Side-chain preferences of a minibinder against an ESAT-6-like protein

A tryptophan sits midway along the helical binding site of the target, an ESAT-6-like protein, with further aromatic residues to one side and a stretch rich in leucine and valine to the other. The structures and outcomes described here are computed from a structural model, and although plausible, none has been measured.

The target sequence is MSGGVLGVSPEELQRVSRLVTATAGGLATELDALDAEVSRFVGSGWSGGSASAFTTRWFQWYEGAKLVHQGLAQMGSLLASTGDAFVGQDAATAANVNAADGM

The starting minibinder, 91 residues long, is MRKLANFLLEKAAEYSLDQVDEAVDELVEELNKNPGLKFLSKREQRRILREGMKKKLSQDPAYAEVVVDWRAGKLTTEEVHKKLDEIAAAQ

Each variant is compared with the working design, the best up to that point. Substitutions always refer to the binder.

For Val67Glu, the predicted binding verdict is strongly unfavorable. Val67, in binder helix 4, rests against target Phe54 and Trp58, and with glutamate the model finds no reliable placement for the binder. Burying a carboxylate among aromatic rings is presumably costly.

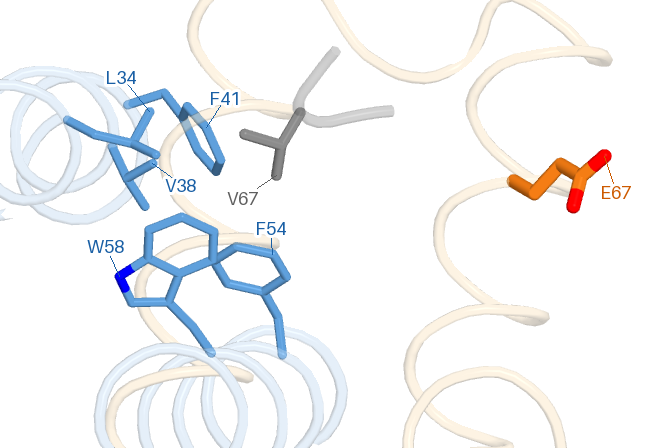
Val67Glu overlaid on the earlier pose, with the old side chain gray, the new one orange, and target residues including Phe54 and Trp58 blue. Throughout, dashed lines are the polar contacts of just the one model drawn; the text goes by what most predictions agree on, which may be fewer bonds.

Ala88Val is predicted to impair binding. Ala88, in binder helix 5, touches target Ser50. Valine keeps that contact and reaches target Ala53, while binder Lys55 gains target Leu67. These gains do not explain the decline, although valine's lower helix propensity may contribute.

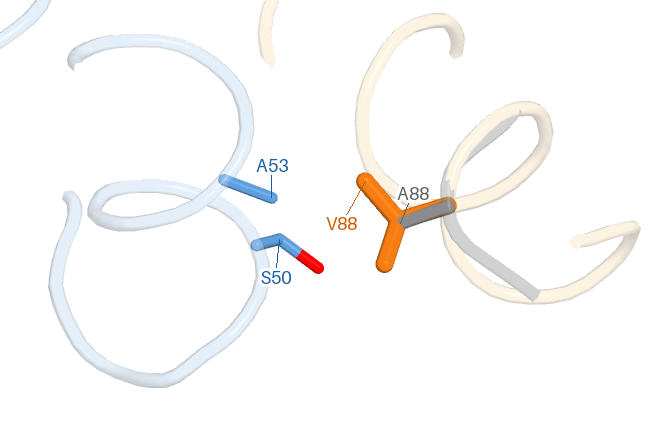
Ala88Val beside target Ser50 and Ala53.

If the binder is given Val67Ala, it is expected to bind the target far worse. Where valine meets target Phe54 and Trp58, alanine supports no dependable arrangement. Since alanine carries no charge, the position appears to need nonpolar bulk.

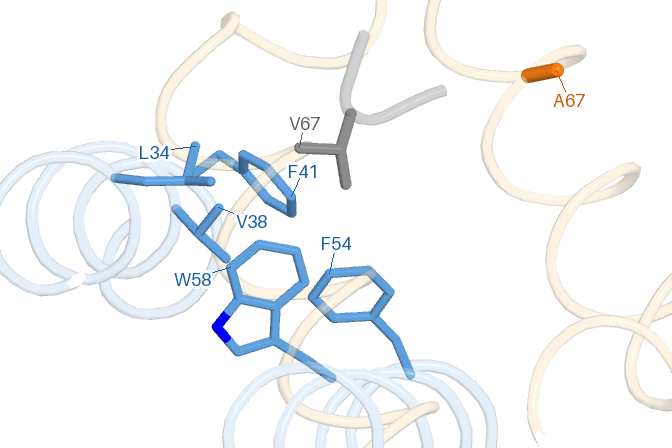
Val67Ala on the earlier pose, near target Phe41, Phe54 and Trp58.

The computed verdict on Trp70Ile is also strongly unfavorable. Trp70, in binder helix 4, lies against target Phe41, and the complex becomes uncertain without it. A compact, branched side chain may be unable to replace the broad indole face.

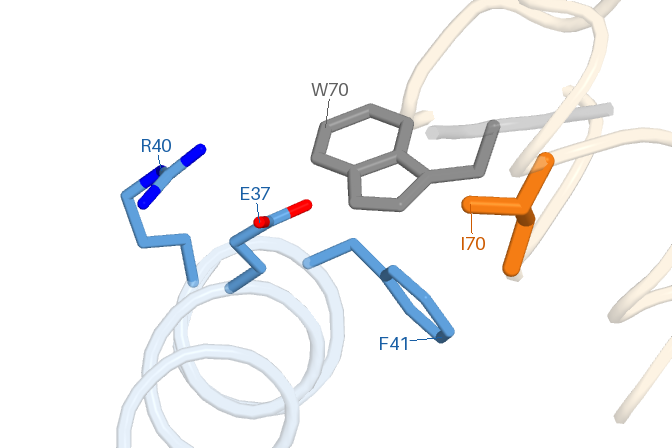
Trp70Ile on the earlier pose, near target Glu37, Arg40 and Phe41.

Ala5Glu/Tyr63Gln/Trp70Met is predicted to impair binding severely. In the working design, Ala5 of helix 1 meets target Glu30 and Leu31, Tyr63 of helix 4 meets target Phe54 and Arg57, and Trp70 meets target Phe41. The variant cannot be placed with confidence. Repulsion from Glu30 and the loss of aromatic rings are both plausible causes, but they cannot be separated.

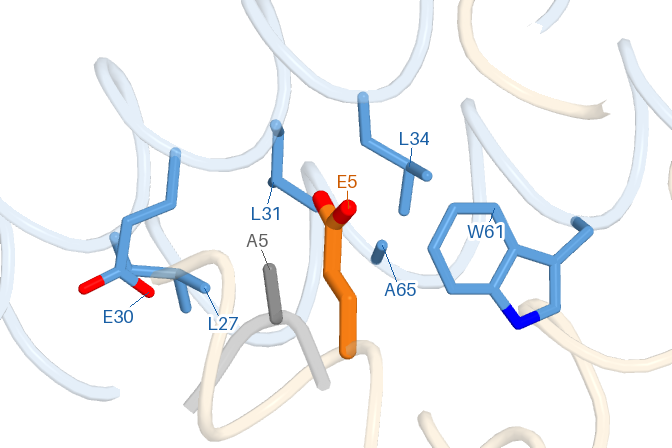
Ala5Glu on the earlier pose, near target Leu27, Glu30 and Leu31.

Given Ala88Asn, the binder is expected to bind far worse. Alanine fits against target Ser50, whereas asparagine leaves the binding mode unresolved. Both replacements tried here are larger and less suited to helices than alanine, so either property could matter.

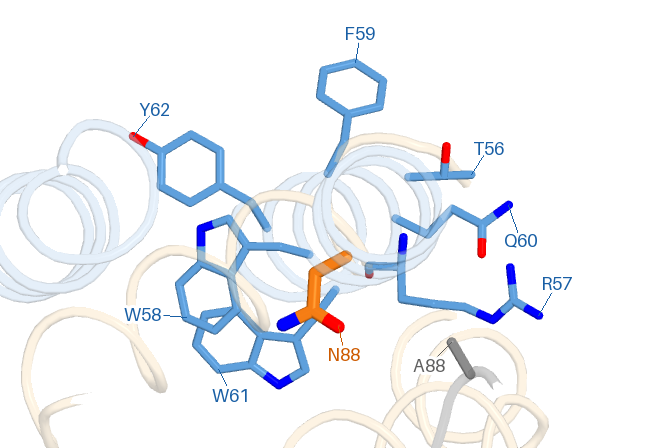
Ala88Asn on the earlier pose, with target residues Thr56 through Tyr62.

Looking at Ala64Phe, the predicted verdict is strongly favorable. Ala64, in binder helix 4, has no steady partner, but phenylalanine reaches target Arg57, Trp58 and the central Trp61. The ring seems to fill unused space against the indoles and the arginine's aliphatic stem. Among other shifts, binder Asp60 replaces Gln59 against target Arg57, binder Val67 loses target Trp58, and binder Asn34 gains target Leu19. Phe64 is carried forward.

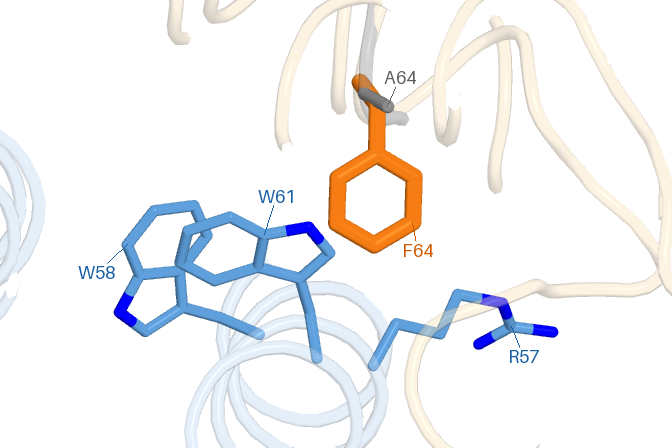
Ala64Phe beside target Arg57, Trp58 and Trp61.

Leu9Lys is predicted to weaken binding greatly. Leu9, in binder helix 1, now leans on target Trp58 and Trp61, and lysine yields no trustworthy complex. The likely difficulty is a charge within the nonpolar patch that binder Phe64 also covers.

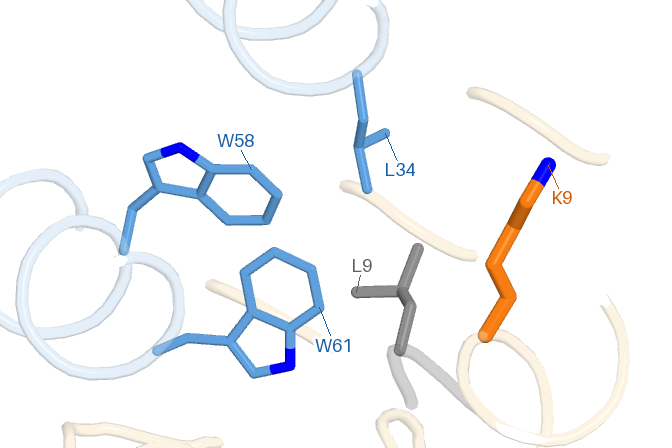
Leu9Lys on the earlier pose, near target Leu34, Trp58 and Trp61.

If this working design receives Val67Glu, it is expected to bind far worse. Although valine now contacts only target Phe54, glutamate again leaves the binder's placement in doubt. The added ring at binder position 64 apparently does not make charge tolerable here.

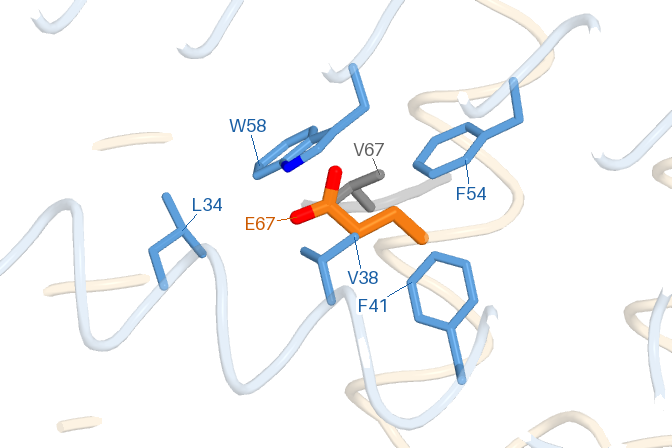
Val67Glu on the earlier pose, near target Val38, Phe54 and Trp58.

For Gln45Asn/Tyr63Leu/Asp85Asn, the modelled verdict is strongly unfavorable. Gln45 of binder helix 3 touches target Met75, Tyr63 covers target Phe54 and Arg57, and Asp85 of helix 5 hydrogen-bonds to target Trp46 and Ser50. No convincing complex emerges after the change. Shortened reach, the missing ring or weaker hydrogen bonds could each be responsible.

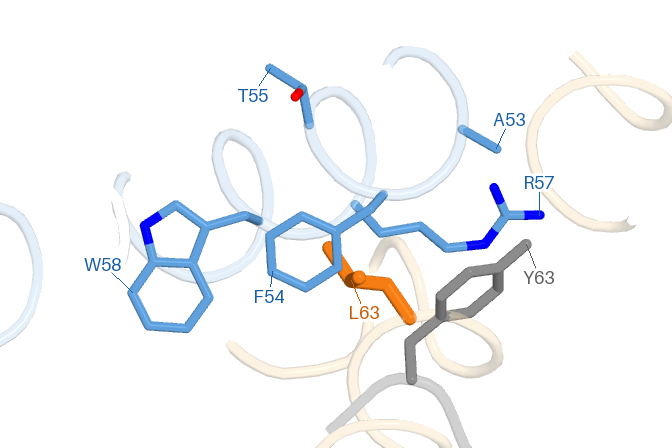
Tyr63Leu on the earlier pose, near target Ala53, Phe54 and Arg57.

Gly52Ala/Lys55Ile/Tyr63Phe is predicted to impair binding by a wide margin. In binder helix 3, Ala52 presses on target Leu67 and Val68, which glycine only grazes, and Ile55 loses lysine's contact with target Glu63. Phe63 retains tyrosine's partners, target Phe54 and Arg57. Removing a positive charge beside Glu63 may hurt, but these modest changes do not clearly explain so large a decline.

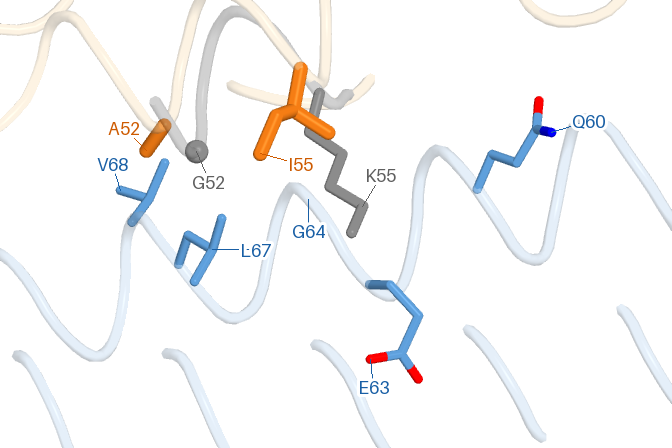
Lys55Ile and Gly52Ala beside target Glu63, Gly64, Leu67 and Val68.

With Lys56Ile, the binder is expected to bind the target better. This helix 3 position keeps target Trp61 and Gly64 and adds Ala65, an uncharged surface that plausibly suits isoleucine more than lysine. Binder Lys55 gains a hydrogen bond to target Gln60, and binder Gln59 meets target Arg57 and Gln60. Binder Asp60 loses its salt bridge to Arg57, and binder Met53 leaves target Val68. Ile56 joins the working design.

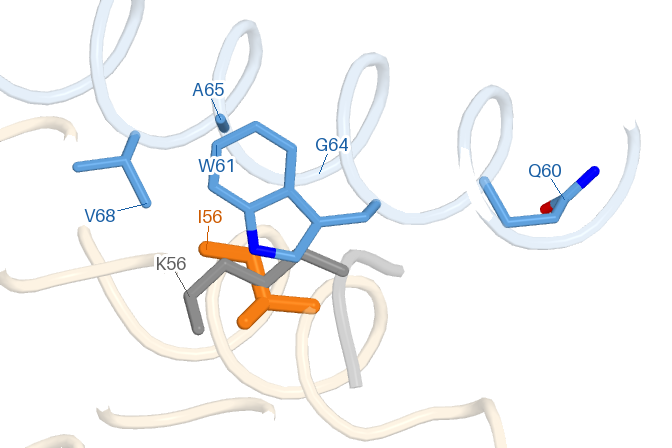
Lys56Ile beside target Trp61, Gly64 and Ala65.

Looking at Phe39Leu, the predicted verdict is neutral. From a binder loop, leucine still reaches target Val8 and Leu13 but no longer Glu12, suggesting that a smaller hydrophobic group suffices. The working design keeps Phe39.

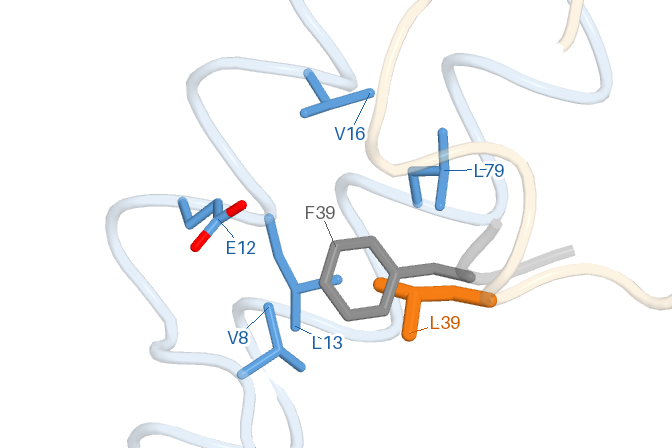
Phe39Leu beside target Val8, Glu12 and Leu13.

His81Arg is predicted to make little difference to binding. His81, in binder helix 5, hydrogen-bonds to the backbone of target Phe41 and touches Trp46. Arginine lies against both and hydrogen-bonds to target Ser44 instead. The exchange appears roughly even, and His81 stays.

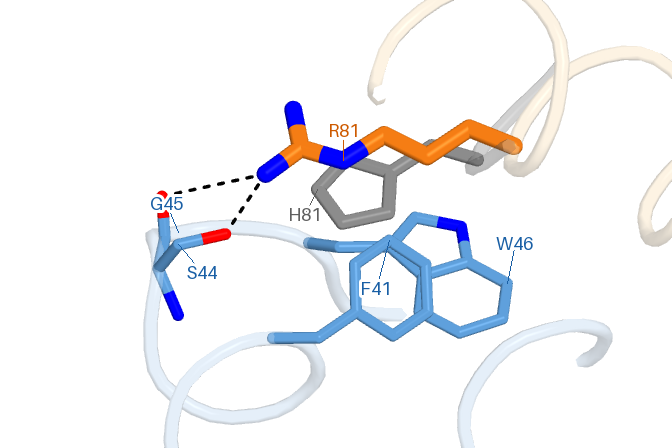
His81Arg beside target Phe41, Ser44 and Trp46.

If given Leu8Pro/Ile56Val/Tyr63Arg, the binder is expected to bind far worse. Leu8, in helix 1, contacts target Leu27, Ala65 and Val68 and makes a backbone hydrogen bond to target Trp61. Binder Ile56 also adjoins Trp61, and binder Tyr63 adjoins target Arg57. The variant has no settled binding mode. Proline may distort the helix, valine offers less surface, and arginine may repel Arg57, but no cause is isolated.

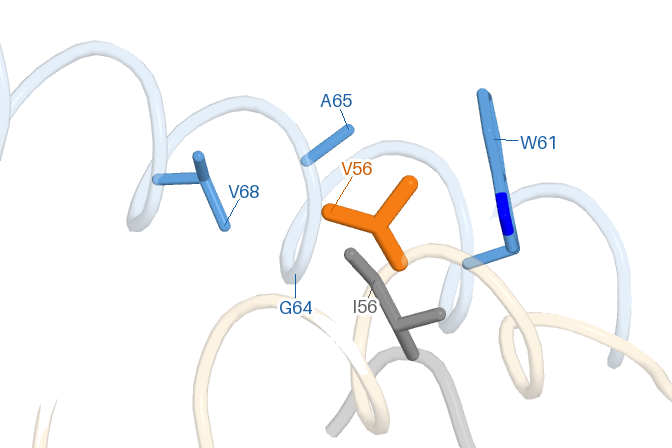
Ile56Val on the earlier pose, near target Trp61, Gly64 and Ala65.

The computed verdict on Gly36Asn is neutral. This binder loop glycine only brushes target Val16, whereas asparagine contacts both Val16 and Leu19. A polar amide perhaps gains little from nonpolar partners, and Gly36 is retained.

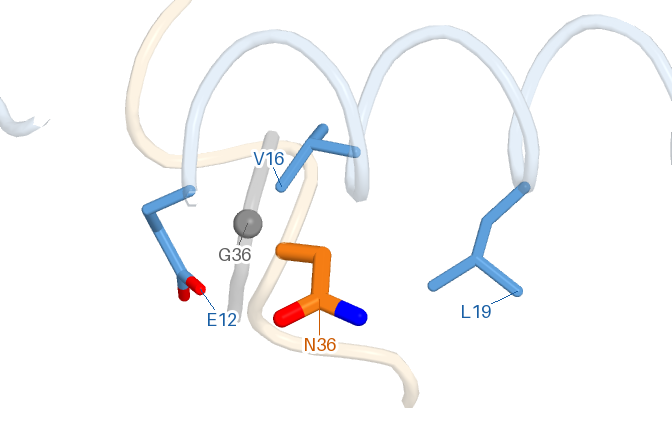
Gly36Asn beside target Glu12, Val16 and Leu19.

Asn34Ile/Tyr63Trp/Val80Ala is predicted to improve binding. In the binder loop, Ile34 extends asparagine's contact with target Leu19 to Val20 and Thr23. Trp63 keeps target Phe54 and Arg57 and adds Ala53, while Ala80 of helix 5 touches target Phe41 as valine does. Elsewhere, binder Leu37 moves from target Val20 to Met75, and binder Leu4 loses target Leu27. Broader nonpolar coverage may explain the gain, though no single substitution can be credited. All three are kept.

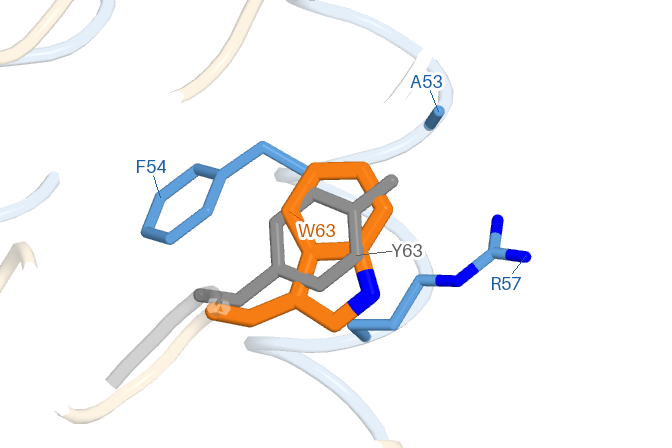
Tyr63Trp beside target Ala53, Phe54 and Arg57.

The best design overall carries Asn34Ile/Lys56Ile/Tyr63Trp/Ala64Phe/Val80Ala. Its interface is modelled with confidence, and it is predicted to bind far better than the start.

Its sequence is MRKLANFLLEKAAEYSLDQVDEAVDELVEELNKIPGLKFLSKREQRRILREGMKKILSQDPAWFEVVVDWRAGKLTTEEAHKKLDEIAAAQ

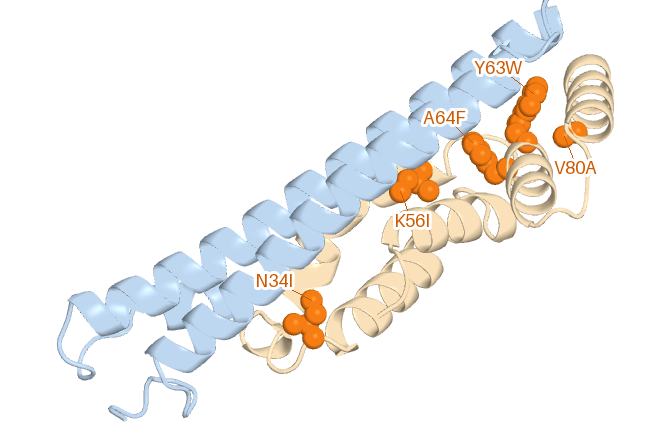
The whole final complex, with the target pale blue, the binder pale orange, and side chains that differ from the start as orange spheres.

The predictions chiefly favor nonpolar coverage of the target's aromatic residues. On the binder, this means phenylalanine at 64 and leucine at 9 against target Trp58 and Trp61, isoleucine at 56 beside Trp61, valine at 67 against Phe54, and tryptophan at 70 against Phe41. Binder Trp63, Ile34 and Ala80 are favored as a set, and alanine is preferred at 88. There is more latitude toward the ends of the interface, where binder position 39 accepts phenylalanine or leucine, 36 glycine or asparagine, and 81 a hydrogen-bonding histidine or arginine.

The predictions disfavor lysine at binder position 9, a negative charge or reduced bulk at 67, isoleucine in place of the ring at 70, and larger, poorer helix formers at 88. Added contact alone is not enough, and the clearest expected gains come where a hydrophobic side chain meets the surface around target Trp61.